The binder covered a patch of a polyketide cyclase where a helical stretch, rich in phenylalanine and aliphatic side chains, lay beside strands and loops bearing methionines, a tyrosine and several arginines. The binder itself was a 72-residue minibinder with three helices.

Target sequence: MPRFAHTLSVSAPPSAIFAIVDDVSQTPTWLSRCTGIDKLDPGTNDVGTRLRYHYADGRRTGVMDGQIVAREPDRHFAMKFTDRMMDVTVDFVAASDGVGTTLTHTIDIATKGFGRAFGPVIKRQLPKQTLDAMTSLKRLAEQRTSA

Starting binder sequence: SHITFKQFKELISLIFEAVESGDIAKAIDIALKLLEKAEKDFEEAKKAGDKKAEKFADFVVNNTRFLILLLN

Predicted starting complex, target first:
């Protein structure tokens, strides 16, 4: 079961980072494969808020339904998405480090059935894509803070 | 004719070989062709009322879509 963690130092307070990640309408601006995330429940981003993640796979779009599974303002935000082939948990944890923020992103992919055979491809392909997304998030948060 | 399980495994092996050699474009091309055929098999089986064939084609479609997601 593949699990990836990336830690970056961000020259912005935790509130600047979570203003981006907690607003799922902004996700396409830093996660290139995401074409949108819809909130299916109105209101605040409480645990259990239902989500629909939209992605592109070349010529096709796809969806995964999910929900917010952890939320501590400016500290922790996590979502879980599921379909027939996998459960994906995406987790952001931040701590102020005196000069900025230490941000840890964890992605946990629990494959189901035959999808377990794809572990080597997952391990090869996803870490680079995830790191690029985190680098974009870092830059966006830093840019907004220095303006 | 419809894709067999043997053919599916052979095509998956070819995709994995392309990934191992770093030729991701080839891996994607094989996977997209497999997906197109599996989707045709699914629709034909559904139209014919062949539940066994429909279920297998659905399995191939879902696995191939997952693999394409990983490759893109």
């Amino acid at each position: 079961m593949p699990r990836f963690a990336h830690t970056l130092s961000v020259s912005a307070p935790p509130s600047a980072i979570f203003a981006i990640v907690d607003d799922v309408s902004q996700t396409p601006t830093w996660l290139s494969r995401c074409t949108g995330i819809d909130k299916l429940d109105p209101g605040t981003n409480d645990v259990g808020t239902r989500l629909r993640y939209h992605y592109a796979d070349g010529r096709r779009t796809g969806v995964m339904d999910g929900q917010i599974v952890a939320r501590e303002p400016d500290r922790h935000f996590a979502m879980k998405f599921t379909d027939r082939m996998m459960d994906v948990t995406v987790d952001f944890v931040a701590a102020s480090d005196g000069v900025g923020t230490t941000l840890t992103h964890t992605i946990d992919i629990a494959t189901k059935g035959f999808g377990r055979a794809f572990g080597p491809v997952i391990k090869r392909q996803l870490p680079k894509q995830t790191l690029d997304a985190m680098t974009s998030l870092k830059r966006l948060a830093e840019q907004r803070t220095s303006a | 004719s419809h894709i067999t399980f043997k053919q599916f495994k052979e095509l998956i092996s070819l995709i994995f070989e392309a990934v191992e050699s770093g030729d991701i474009a080839k891996a994607i091309d094989i996977a997209l062709k497999l997906l197109e055929k599996a989707e045709k098999d699914f629709e034909e089986a559904k139209k014919a009322g062949d539940k066994k064939a429909e279920k297998f084609a659905d399995f191939v479609v879902n696995n191939t879509r997952f693999l394409i997601l990983l490759l893109n």

All structures and binding outcomes described here were computational predictions, and none was measured. Each variant was compared with the current lead, initially the starting design.

The first variant, F59L, altered a phenylalanine in the binder's third helix that rested against target Phe114. Predicted affinity was lower. The model could not place the variant reliably, but leucine probably made a poorer partner for Phe114 than a broad aromatic ring.

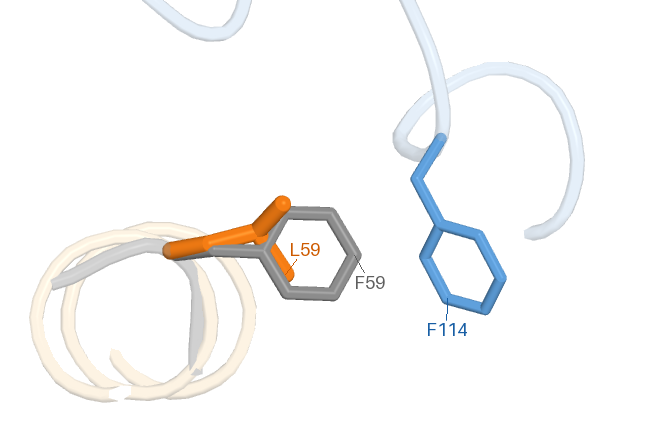
F59L is laid onto the earlier design's pose, with the old side chain in gray, the new one in orange and target Phe114 in blue. Throughout, dashed lines are the polar contacts of just the one model drawn; the text counts only contacts that most of the models share.

F8I changed a residue that met the same target Phe114 from the binder's first helix. This mutation was expected to reduce affinity. No dependable complex emerged, though a shorter, branched side chain may have been unable to reproduce the contact between rings.

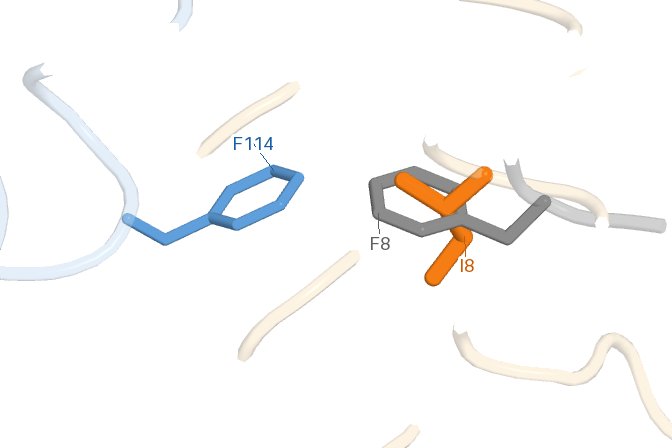
F8I is shown beside target Phe114.

In the third helix, N63S replaced an asparagine lying against target Met85, Phe114 and Phe118. Predicted binding was essentially unchanged. Serine only grazed those residues, suggesting that the asparagine's packing had contributed little.

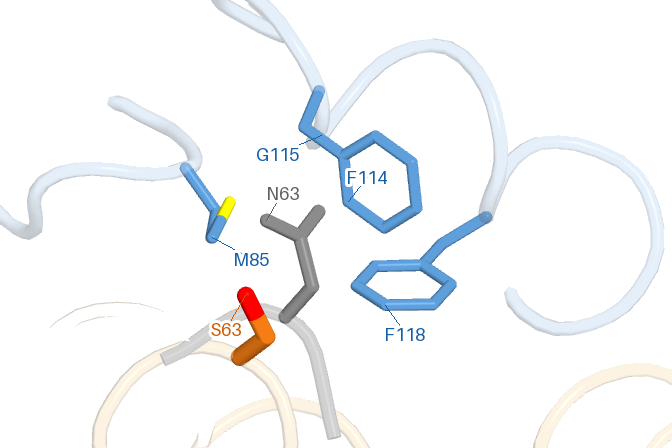
N63S is shown with target Met85, Phe114, Gly115 and Phe118.

N63V put valine in place of that asparagine, among the same hydrophobic neighbors. The variant was less likely to bind, by the model, and its placement was uncertain. Since serine had been tolerated, valine's branching near the backbone may have suited this helical site poorly.

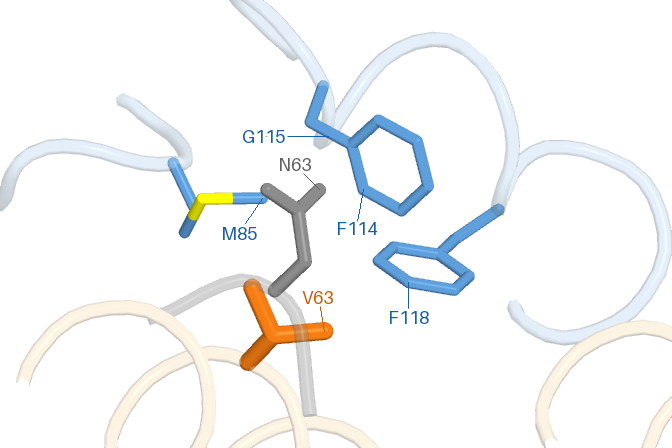
N63V appears among target Met85, Phe114, Gly115 and Phe118.

Near the end of the third helix, L69F replaced a leucine that touched target Arg33 and Tyr55 and made a backbone hydrogen bond to Arg33. Predicted binding was much stronger, and the variant became the current lead. The phenylalanine kept those interactions and also reached target Met64 and Met86, while contact with target Val121 passed from binder Leu70 to Leu71. Flexible methionines mold well around aromatic rings, so the larger residue probably filled space that leucine had left open.

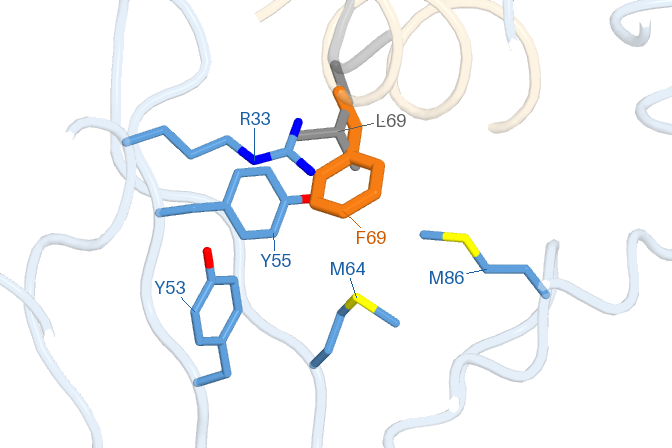
L69F is shown with target Arg33, Tyr53, Tyr55, Met64 and Met86.

L67M exchanged a third-helix leucine that sat against target Phe118 and Val121. The mutation was predicted to diminish binding. Methionine retained Phe118 but lost Val121, perhaps because its slender chain covered this spot less well than leucine's forked tip.

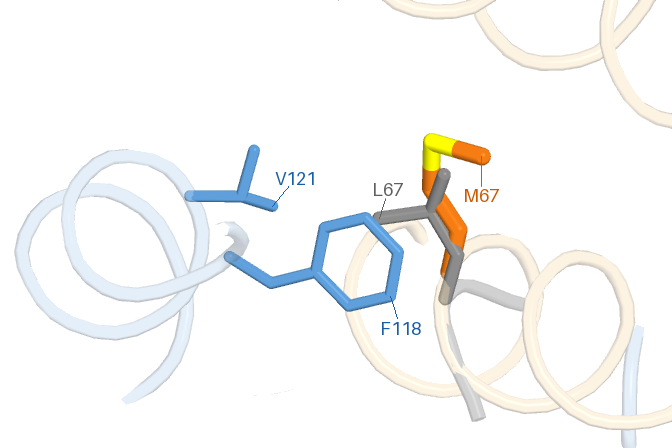
L67M is drawn beside target Phe118 and Val121.

On the second helix, I24M changed an isoleucine in contact with target Gln125. Predicted affinity fell. Methionine still touched Gln125, but binder Leu71 lost target Val121, so the cost may have come from a shift in nearby packing.

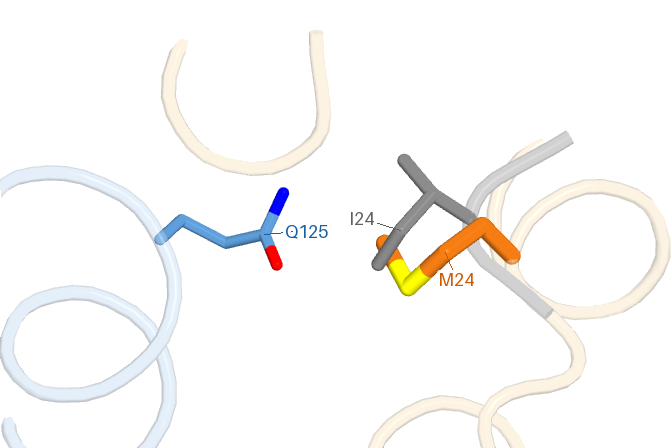
I24M appears next to target Gln125.

F69P substituted proline for the ring nestled among target Arg33, Tyr55, Met64 and Met86. Predicted binding was far weaker, with no trustworthy bound arrangement. Proline lacks both the ring's reach and the backbone amide hydrogen that helices use, so packing and helical shape probably suffered together.

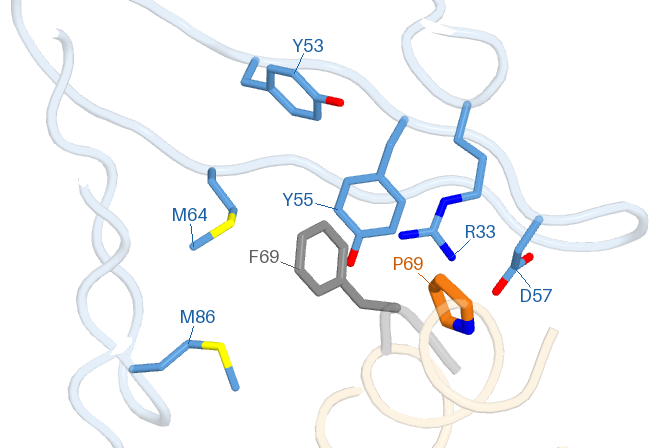
F69P is shown with target residues including Arg33, Tyr55, Met64 and Met86.

The next variant combined F8Y with R65W. Binder Phe8 lay against target Phe114, whereas Arg65, on the third helix, only skimmed target Asp57, Arg60, Thr61 and Gly62. The pair was expected to reduce affinity greatly. The model settled on no clear complex, and the added hydroxyl, the bulky tryptophan or both could have been responsible.

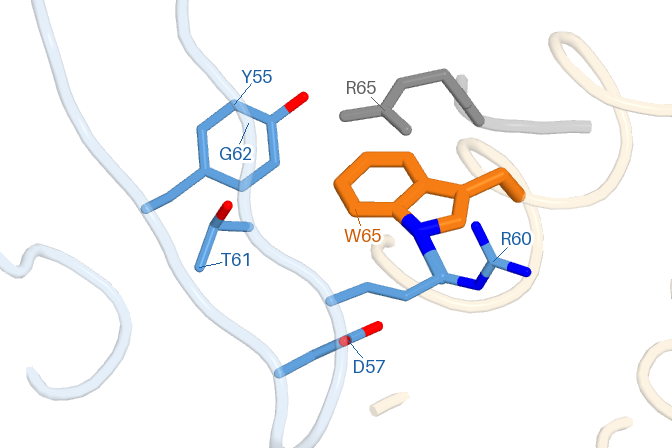
R65W is drawn near target Tyr55, Asp57, Arg60, Thr61 and Gly62.

F8I was then tried in the lead carrying Phe69, again replacing the ring beside target Phe114. Predicted affinity was much lower, and the binding geometry remained unresolved. The extra packing at binder position 69 apparently could not compensate for losing this ring.

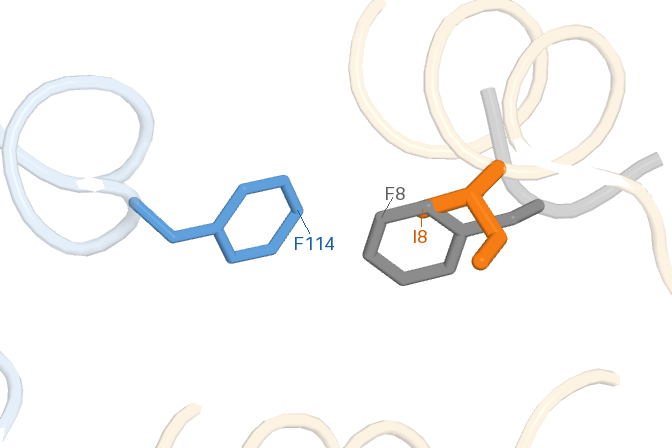
F8I is pictured with target Phe114.

F16I and N63K came together. Binder Phe16, on the first helix, touched target Phe118 and Val121, while binder Asn63 met target Phe114 and Phe118. By the model, this variant was far less likely to bind, and it could not be positioned with confidence. Burying a charged lysine among aromatic rings was a plausible cause, although the two effects were not separated.

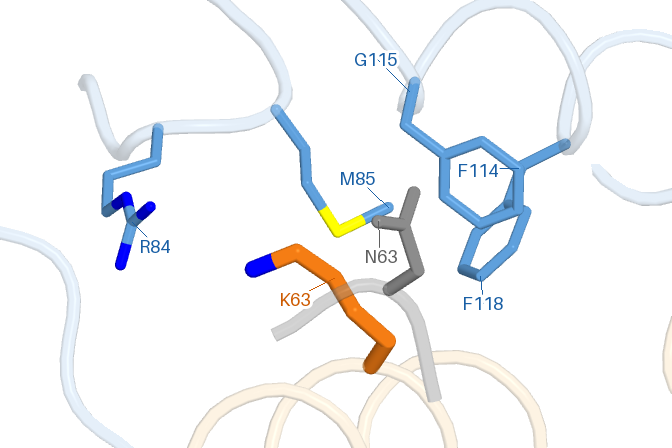
N63K is shown with target Arg84, Met85, Phe114, Gly115 and Phe118.

F16R changed only the phenylalanine facing target Phe118 and Val121. It was predicted to diminish binding sharply. No reliable structure was available, but a positive charge would probably be unwelcome on this hydrophobic surface, particularly with target Arg124 nearby.

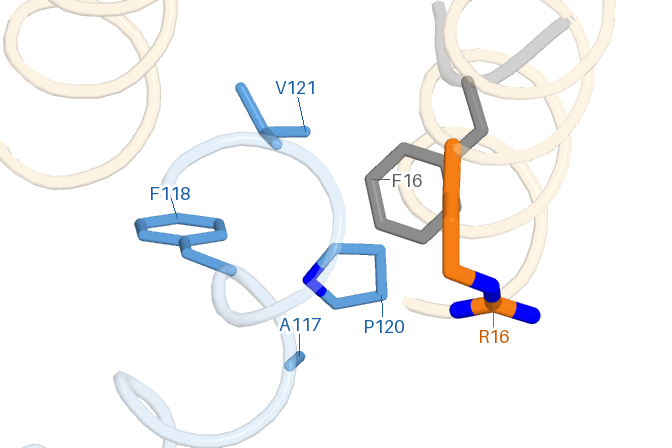
F16R appears beside target Ala117, Phe118, Pro120 and Val121.

L32E replaced a second-helix leucine that had no consistent contact with the target. The mutation was expected to enhance affinity and was carried forward into the current lead. Glutamate formed salt bridges with target Arg59 and Arg60, and binder Leu70 regained target Val121. Complementary charge seems to have recruited an idle position into the interface.

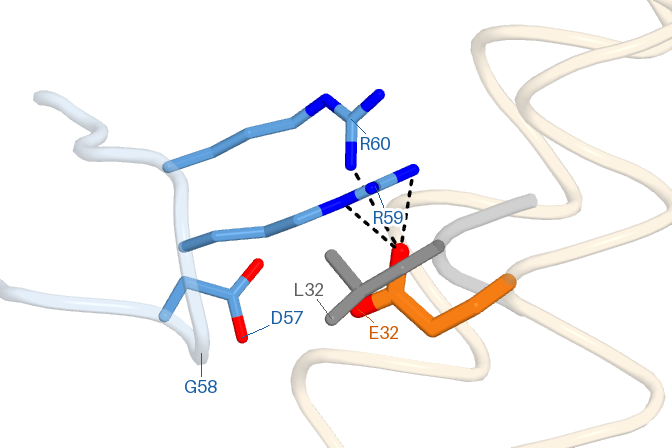
L32E is shown with target Asp57, Gly58, Arg59 and Arg60.

I12V and F16I shortened two side chains a turn apart on the first helix. Binder Ile12 now only brushed target Phe118, while binder Phe16 leaned on target Phe118 and Val121. Predicted affinity was higher, making this variant the current lead. Val12 settled against target Phe118, Ile16 met target Pro120, and binder Val19 gained target Val121, although binder Asn63 lost a hydrogen bond to the backbone of target Gly115. The smaller pair may have let the helix seat more snugly, but neither mutation could be credited alone. Isoleucine at position 16 was evidently acceptable in this setting, despite the earlier result alongside N63K.

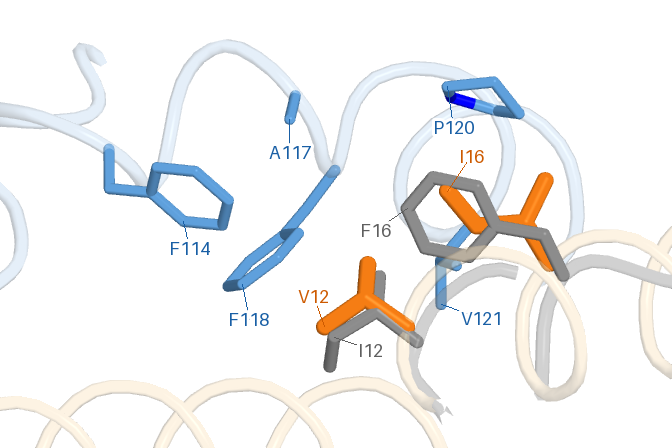
I12V and F16I are drawn with target Phe114, Ala117, Phe118, Pro120 and Val121.

E32R reversed the charge of the glutamate, which in this lead formed a salt bridge with target Arg60. Predicted binding was weaker. The arginine made only glancing contact with target Asp57, Gly58 and Arg59. Binder Ile68 picked up target Asp57, but that apparently did not offset losing the ion pair.

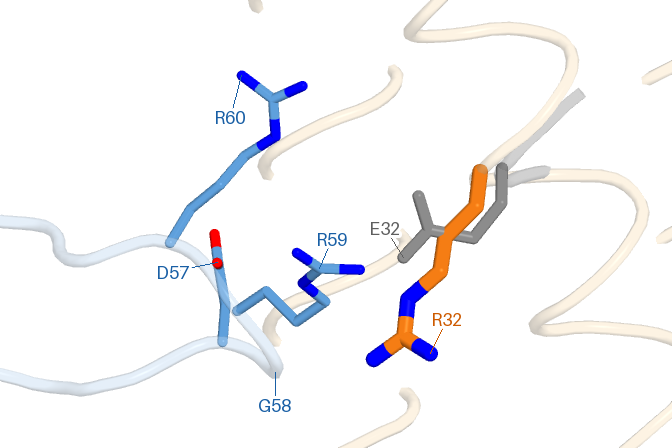
E32R appears near target Asp57, Gly58, Arg59 and Arg60.

L67E introduced an acidic side chain where leucine touched target Phe118. Predicted affinity dropped steeply. Glutamate still lay against the ring, probably at the cost of shedding water without a compensating charge. Elsewhere, binder Phe5 lost target Phe114 and binder Phe66 lost target Thr111, while binder Asn63 gained target Met85.

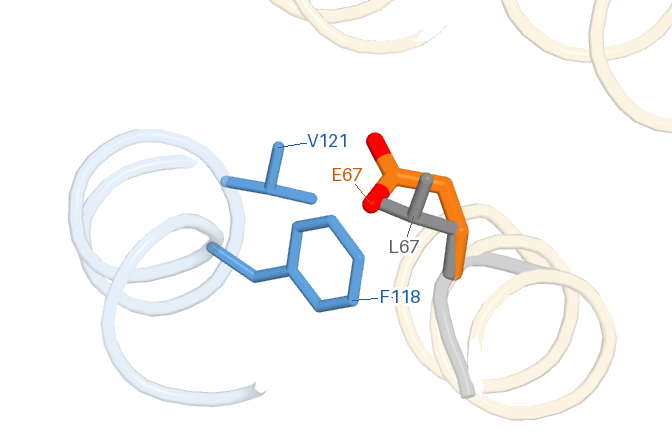
L67E is shown beside target Phe118 and Val121.

I16W was paired with L70N. Binder Ile16 touched target Pro120, and Leu70, on the third helix, sat among target Phe118, Val121 and Ile122 with a backbone hydrogen bond to target Gln129. The model rated the variant much less likely to bind and gave it no dependable placement. A polar residue in that hydrophobic cluster, crowding by tryptophan, or both might explain this.

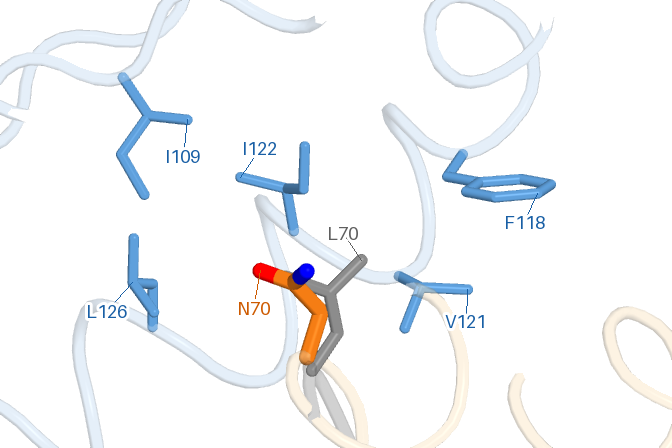
L70N is laid onto the earlier design's pose, near target Ile109, Phe118, Val121, Ile122 and Leu126.

I16W was also combined with F59Y, changing the residues that met target Pro120 and Phe114, respectively. Together they were expected to reduce affinity substantially. Tryptophan touched target Pro120 and Val121, tyrosine retained target Phe114, and binder Val19 lost target Val121. These modest contact changes did not fully explain so large an effect. Tryptophan came under suspicion because both variants containing it fared badly, but it was never tested alone.

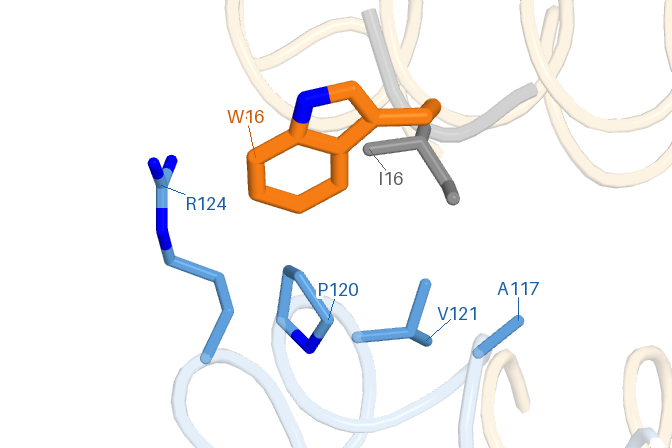
I16W is shown with target Ala117, Pro120, Val121 and Arg124.

The best design overall carried I12V, F16I, L32E and L69F. Its interface was modelled with confidence, and its predicted binding was far stronger than that of the start.

Final binder sequence: SHITFKQFKELVSLIIEAVESGDIAKAIDIAEKLLEKAEKDFEEAKKAGDKKAEKFADFVVNNTRFLIFLLN

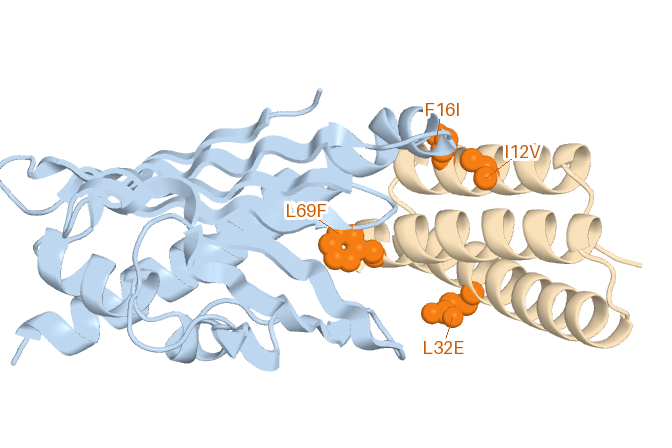
The whole final complex is shown with the target in pale blue, the binder in pale orange and the side chains that differ from the start as orange spheres.

For this target, the predictions favored a hydrophobic binding face with complementary charge beside it. They preferred phenylalanine at binder position 69, against target Arg33, Tyr55 and Met86, and at positions 8 and 59, against target Phe114. Binder Phe66, Leu67 and Leu70 surrounded target Phe118, while compact Val12 and Ile16 were favored as a pair along the target helix. Isoleucine was preferred to methionine at binder position 24. Glutamate suited position 32, opposite target Arg60, and binder Asp58 made a similar, untested salt bridge with target Arg84.

The predictions argued against charge at binder positions 16 and 67, methionine at 67, arginine at 32, valine at 63, proline at 69, and aliphatic replacements for the rings at 8 and 59. Tyrosine at 8 or 59, tryptophan at 16 or 65, lysine at 63 and asparagine at 70 were also best avoided, though the evidence against them came only from paired mutations.